The starting design was an 87-residue minibinder that laid two helices against a largely helical target, a DUF2834 domain-containing protein from Burkholderiales. Every structure and binding outcome described here was computed rather than measured.

Target sequence: MKPRHLLAAIAVVGLLLPWFYNLQYFAHGGSVLPGVFFQHAFANPLATAITFDVYLAAIAFSVGVGMDRAAGGLRWWAIPLTFLVGLSFALPGYLWWRLGRGAGAVR

Starting design: HHAEIFRQIAKDTLTLVAGRLINIIRHKKNNKIEKEIAELKAAGEGKKRIAELEMQQKILVIQVIIQAITIILLIGRIFSDLEELAN

Co-folded model of the target and the binder:
């Protein structure tokens, strides 16, 4: 399988699978209000560790995107996407977009 | 050589996403452990079992922390590989 097709597949999985569980959360009376959401995110030591992992990884990705000057000005869209949709989609999607442009432009 | 760098980026991305899915499983396991601890405390028994379950929770937390460090390093390597492709 070509690496770009693998990245697209990973992006699709990273979008659908976590959002499937997010939808279950909302179906069981969950809320997107920050106070309610973060009560669940910090409810116990494991949830706290996972929450920090997600946001630290998102910050690390955002720094990398900013430093990736070869990607051009459109690279900045990846940062809001990470925080609004999720790193599991944004990172493979950014790489898919970035490597697709590079393959065509480098020739 | 560029094909190898592309494959490494794809492999690192897969590893990162898989780690996130594993954390979903760890969260579900922790929820089951918390439910069992609450039931044992309500029954007023099983102090040794509660201590064992709390140790399992600590192990899960350590696993998440180790994975978080690994994911940050993977992100760094992915962007280093992208920079190599640009040169």
């Amino acid at each position: 399988m070509k690496p770009r097709h693998l990245l697209a597949a990973i992006a699709v999985v990273g979008l659908l699978l976590p959002w499937f569980y997010n939808l279950q959360y909302f179906a069981h009376g969950g809320s997107v209000l920050p106070g309610v959401f973060f009560q669940h995110a910090f409810a116990n030591p494991l949830a706290t560790a996972i929450t920090f992992d997600v946001y630290l990884a998102a910050i690390a990705f955002s720094v990398g995107v900013g430093m990736d000057r070869a990607a051009g000005g459109l690279r900045w869209w990846a940062i809001p996407l990470t925080f609004l949709v999720g790193l599991s989609f944004a990172l493979p999607g950014y790489l898919w977009w970035r490597l697709g442009r590079g393959a065509g432009a480098v020739r | 050589h560029h094909a190898e760098i592309f494959r490494q980026i794809a492999k690192d991305t897969l590893t990162l996403v898989a780690g996130r899915l594993i954390n979903i499983i760890r969260h579900k396991k922790n929820n089951k452990i918390e439910k069992e601890i609450a039931e044992l405390k309500a029954a007023g028994e099983g102090k040794k079992r509660i201590a064992e379950l709390e140790m399992q929770q600590k192990i899960l937390v350590i696993q998440v922390i180790i994975q978080a460090i690994t994911i940050i390093l993977l992100i760094g390597r992915i962007f280093s590989d992208l920079e190599e492709l640009a040169n």

The binder's first helix ran from target Pro3 past target Ile10 and Tyr21 to target Asn44. The second returned from target Leu46, past the charged target Asp53, to a mostly hydrophobic surface around target Phe61 and Leu95. Each variant was compared with the parent sequence, the best design up to that point, and its substitutions were kept only if it came out ahead. Residues not marked as the target's belong to the binder.

The first variant changed Ile9 to Phe and Val17 to Asn. Ile9 had grazed target Leu95 and Leu99, while Val17 rested on target Ile10. The pair was predicted to impair binding. The binder could not be placed reliably, so contacts offered no explanation, though a polar amide may suit that greasy surface poorly.

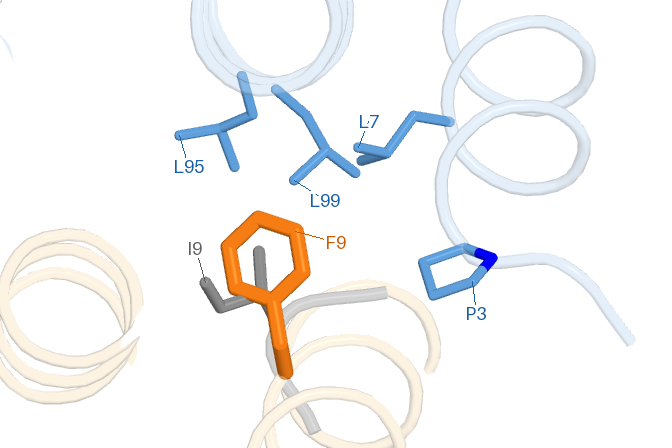
Ile9 to Phe, with the old side chain gray, the new one orange, and target Pro3, Leu7, Leu95 and Leu99 blue. These views use one predicted model apiece and draw its polar contacts as dashes; the text follows the consensus of the predictions, so the two can differ.

Lys28 to Ile and Ala68 to Met replaced residues lying against target Tyr21 and Asp53, respectively. The prediction was essentially unchanged. Ile28 let go of the tyrosine while Met68 additionally reached target Leu56, so a loss and a gain may have cancelled.

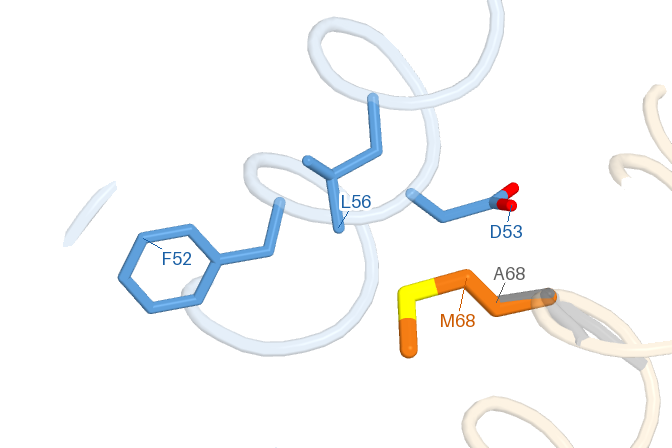
Ala68 to Met, beside target Phe52, Asp53 and Leu56.

Arg7 to Met altered a residue that only brushed target Pro3. It scored level with the parent sequence. Methionine settled against the proline, apparently adding little.

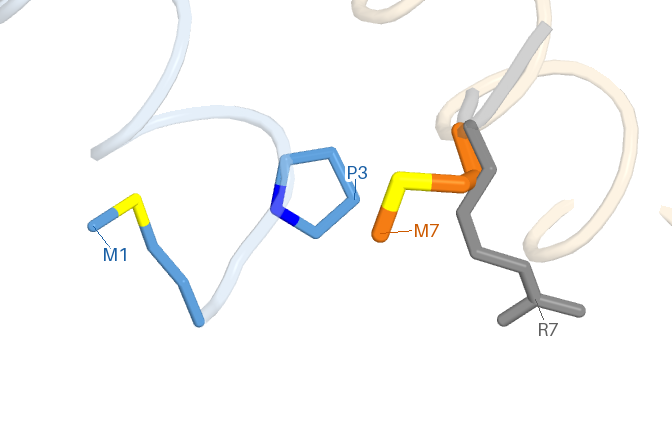
Arg7 to Met, near target Met1 and Pro3.

Arg20 to Leu replaced a side chain hydrogen-bonded to target Ser88. This was predicted to improve binding greatly, and it became the parent sequence. Leucine nestled against target Leu87 and Ser88, Leu16 gained target Leu91, and Gln67 formed a hydrogen bond to target Asp53. Burying a charge is costly, so leucine probably suited this spot better and let both helices settle.

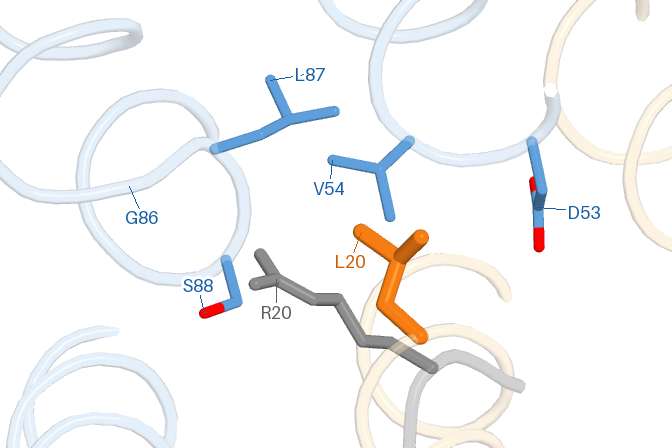
Arg20 to Leu, with target Asp53, Val54, Leu87 and Ser88.

Leu21 to Met came with Ile75 to Trp. Leu21 had touched target Pro18, and Ile75 sat among target Ala57, Ala60, Phe61 and Leu91. The variant came out far behind in the prediction, with no dependable placement. Tryptophan may have been too bulky, but its effect was not isolated.

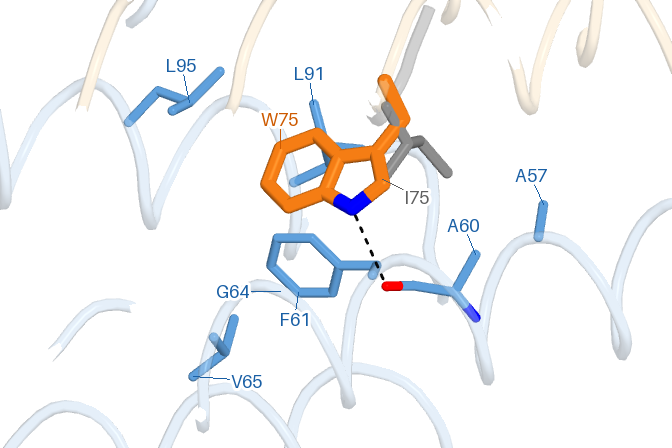
Ile75 to Trp, among target Ala57, Ala60, Phe61 and Leu91.

Val64 to Asn and Ile75 to Gln altered that same isoleucine and a valine touching target Ala49, Ile50 and Asp53. The predicted effect was negative. Asn64 hydrogen-bonded to target Asp53 and Gln75 to the target backbone, but Asn23, Glu34 and Gln67 lost their hydrogen bonds. The new bonds probably did not repay the cost of taking amides out of water.

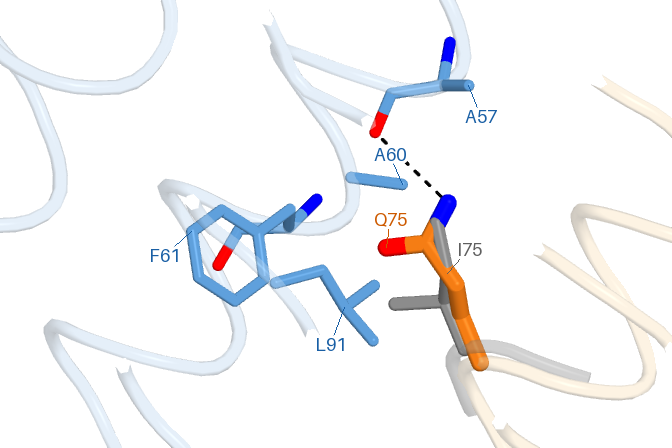
Ile75 to Gln, with target Ala57, Ala60, Phe61 and Leu91.

Glu34 to Pro was paired with Phe79 to Ala. Glu34 had hydrogen-bonded to target Asn44, and Phe79 lay among target Phe61, Gly64, Val65, Asp68 and Tyr94. This variant scored far below the parent sequence, and its position on the target was uncertain. Proline can disrupt a helix and alanine cannot fill a ring's space, so either could have been responsible.

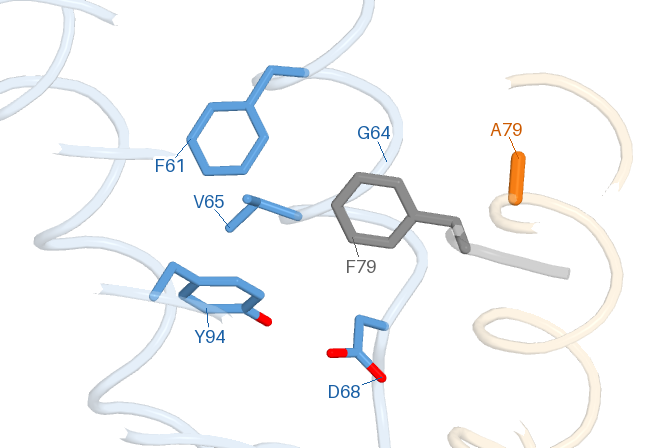
Phe79 to Ala, laid onto the parent's pose beside target Phe61, Val65 and Tyr94.

Phe79 to Val and Leu85 to Phe changed that ring and a leucine skimming target Leu99. Together they were predicted to impair binding severely. Val79 retained only target Gly64, and Ile75 lost target Leu91, although Phe85 leaned on target Leu99. An underfilled site at position 79 would explain both this result and the previous one.

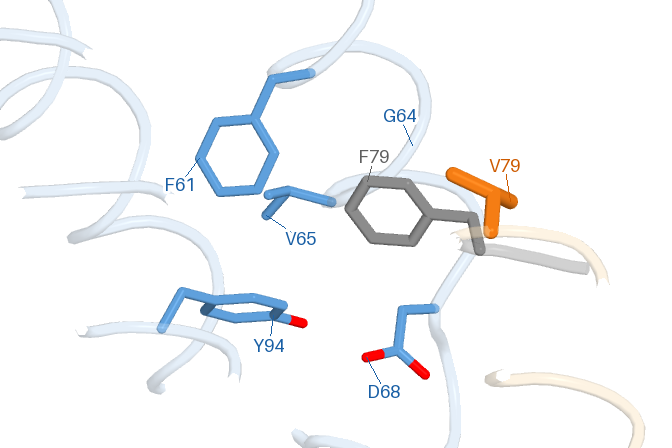
Phe79 to Val, with target Phe61, Gly64, Val65, Asp68 and Tyr94.

Arg7 to Met was tried with Leu20 in place, the arginine still just reaching target Pro3. The predicted effect was neutral. Closer contact with the proline again seemed insufficient by itself.

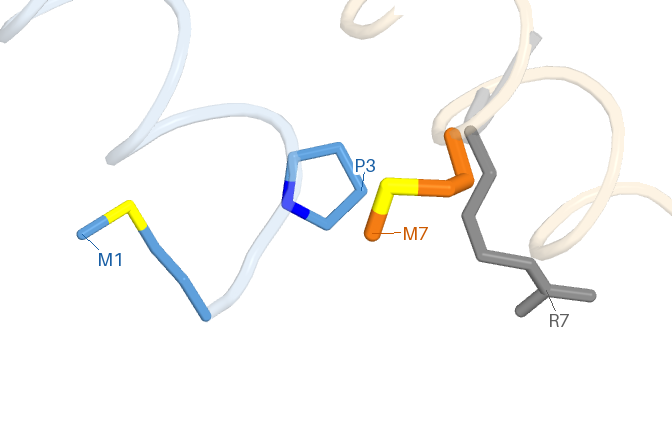
Arg7 to Met, beside target Met1 and Pro3.

Ala3 to His and Ala86 to Asp changed opposite ends of the chain. Ala3 had no consistent partner, and Ala86 lightly touched target Ala70 and Arg98. The variant came out ahead in the prediction, and both substitutions were kept. His3 remained unengaged, while Asp86 formed a salt bridge with target Arg98 despite the nearby negative target Asp68. That bridge is a plausible cause, though neither substitution was tested alone.

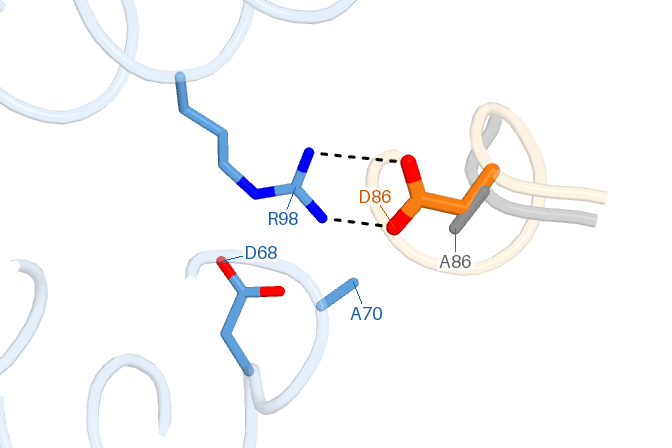
Ala86 to Asp, near target Asp68, Ala70 and Arg98.

Gln67 to Arg replaced a hydrogen-bond partner of target Asp53. It scored below the parent sequence. Arginine found no lasting contact, and Val64 also lost hold of the aspartate. An opposite charge presumably helps only when the side chain's length and direction fit.

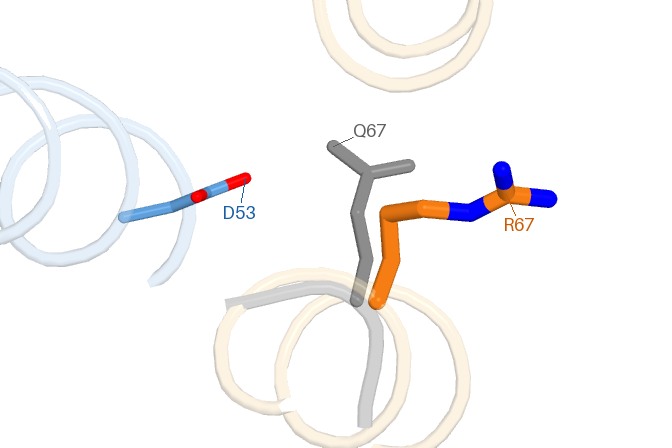
Gln67 to Arg, with target Asp53.

Ile75 to Gly and Leu85 to Met changed the residue bridging target Ala57 and Leu91 and the one bordering target Leu99. The predicted effect was negative. Gly75 lost the isoleucine's contacts, while Met85 stayed peripheral. Glycine probably left a gap and may have loosened the helix.

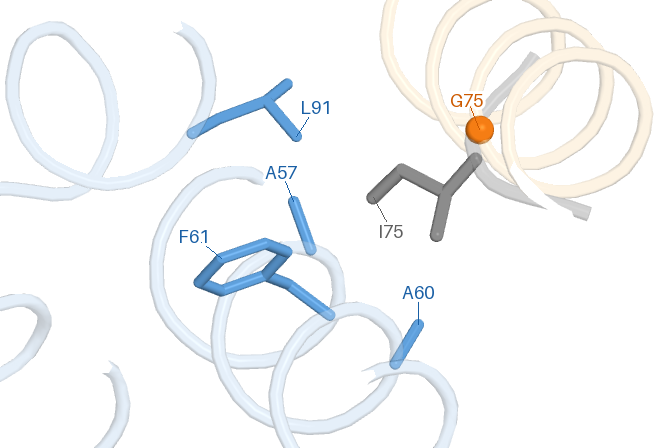
Ile75 to Gly, facing target Ala57, Ala60, Phe61 and Leu91.

Phe6 to Arg accompanied Ala68 to Arg. Phe6 had touched target Pro3, Arg4 and Leu99, and Ala68 met target Asp53. The variant came out behind in the prediction. Both arginines hydrogen-bonded to the target backbone, and Arg68 made a salt bridge with target Asp53, but Asn23 and Gln67 lost their bonds to it. The bridge may have displaced a better arrangement.

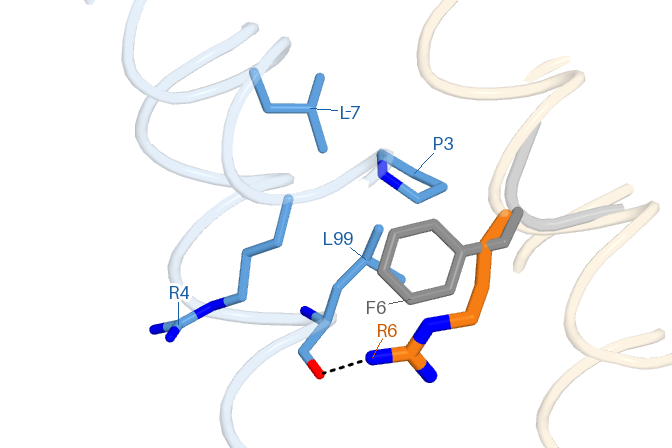
Phe6 to Arg, with target Pro3, Arg4, Leu7 and Leu99.

Val61 to Met lengthened a side chain resting on target Pro45 and Leu46. It was predicted to impair binding. Methionine added target Ala49, but Val64 and Gln67 parted from target Asp53, suggesting that the extra bulk shifted the helix.

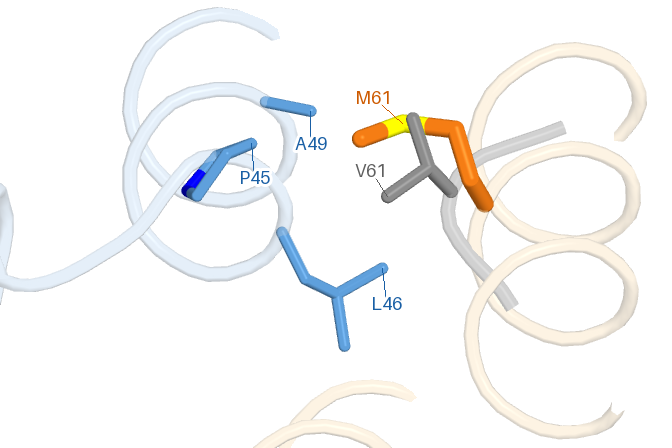
Val61 to Met, against target Pro45, Leu46 and Ala49.

Leu14 to Thr and Val64 to Ser came next. Leu14 had met target Ile10, and Val64 target Ala49, Ile50 and Asp53. The predicted effect was strongly negative. Thr14 kept its partner, whereas Ser64 traded its packing for a hydrogen bond to target Asp53. As with asparagine, a polar group at position 64 seemed a poor exchange, though Thr14 may have contributed.

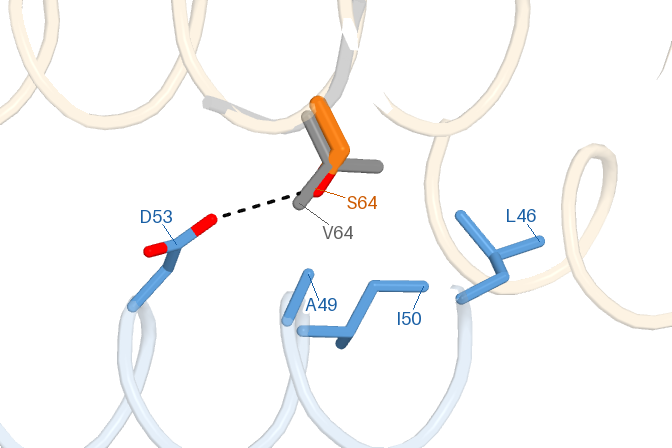
Val64 to Ser, with target Leu46, Ala49, Ile50 and Asp53.

Phe6 to Glu was combined with Arg7 to Met. The ring had lain against target Pro3, Arg4 and Leu99, with Arg7 at the proline's edge. The pair scored above the parent sequence and was carried forward. Glu6 kept target Pro3 and Leu99, and both Met7 and His3 engaged the proline. Since Met7 alone had been neutral in earlier parents, Glu6 or the combination probably mattered. Glutamate might complement target Arg4, but no salt bridge appeared.

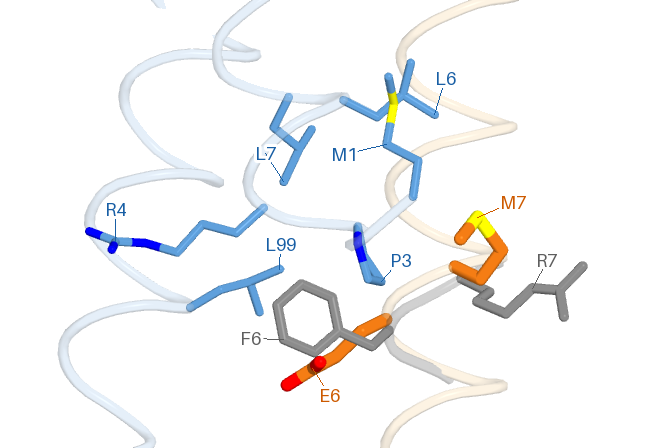
Phe6 to Glu and Arg7 to Met, near target Met1, Pro3, Arg4 and Leu99.

Glu34 to Gln removed the charge from a residue hydrogen-bonded to target Asn44. The variant tied with the parent sequence in the prediction. The bond survived, so it apparently needed no charge.

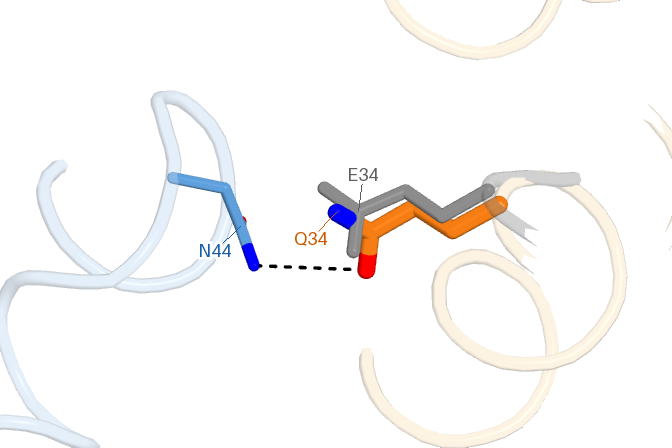
Glu34 to Gln, beside target Asn44.

Lys28 to Ala shortened a side chain that lay along target Tyr21 and hydrogen-bonded to it. Predicted binding stayed about the same. Both interactions vanished, suggesting, as the isoleucine variant had, that they contributed little.

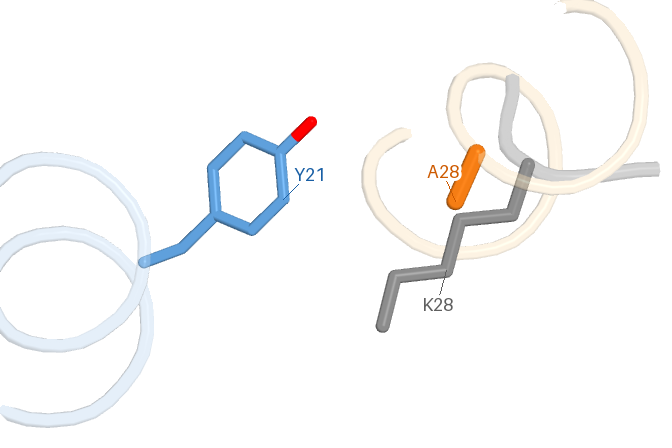
Lys28 to Ala, next to target Tyr21.

Phe79 to Tyr added a hydroxyl to the ring seated among target Phe61, Gly64, Val65, Asp68 and Tyr94. It came out roughly even in the prediction. Tyrosine stayed against target Phe61 and Gly64 and hydrogen-bonded to the backbone of target Phe61 and Val65, perhaps offsetting the packing it lost.

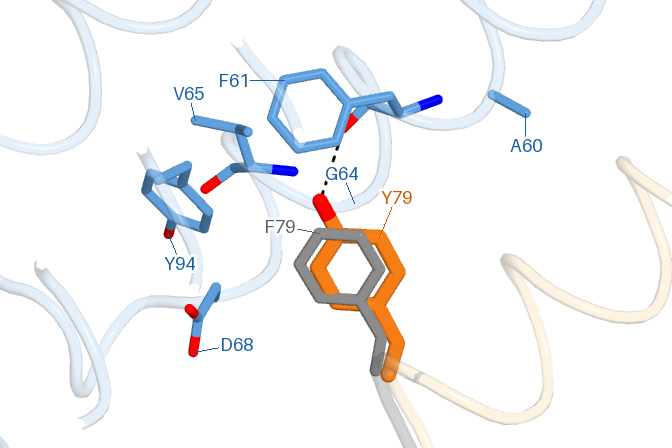
Phe79 to Tyr, among target Phe61, Gly64, Val65 and Tyr94.

The best design overall carried Ala3 to His, Phe6 to Glu, Arg7 to Met, Arg20 to Leu and Ala86 to Asp. It scored far above the starting design, with a confidently predicted interface.

Final design: HHHEIEMQIAKDTLTLVAGLLINIIRHKKNNKIEKEIAELKAAGEGKKRIAELEMQQKILVIQVIIQAITIILLIGRIFSDLEELDN

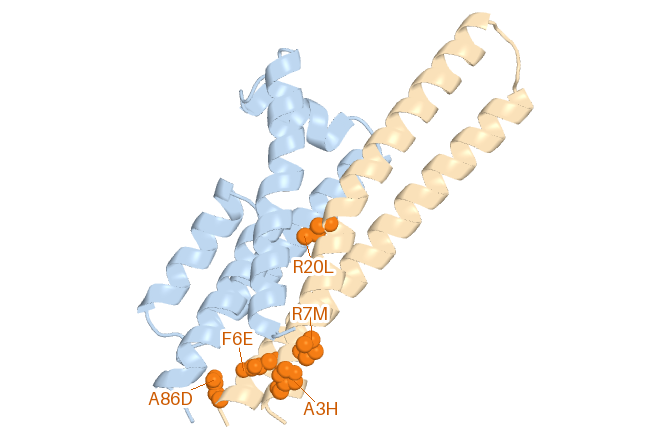
The final complex, with the target pale blue, the binder pale orange, and side chains that differ from the start as orange spheres.

Against this target, the predictions favor a hydrophobic face spanning both helices. The clearest preference is for leucine over arginine at binder position 20, against target Leu87. Position 61 prefers valine to the longer methionine. Paired substitutions suggest a compact nonpolar residue at 64, a medium aliphatic one at 75, and an aromatic ring at 79, where Phe and Tyr serve about equally.

Among polar contacts, the predictions favor the neutral amides of Asn23 and Gln67 around target Asp53. At the rim they favor an acid at 86 near target Arg98, and Glu6 with Met7 near target Pro3, both supported only by paired substitutions. Position 28 is tolerant, and 34 accepts Glu or Gln. The changes to avoid appear to be arginine at 67 or 68, polar groups in place of buried hydrophobic side chains, and large changes of size at 75 or 79.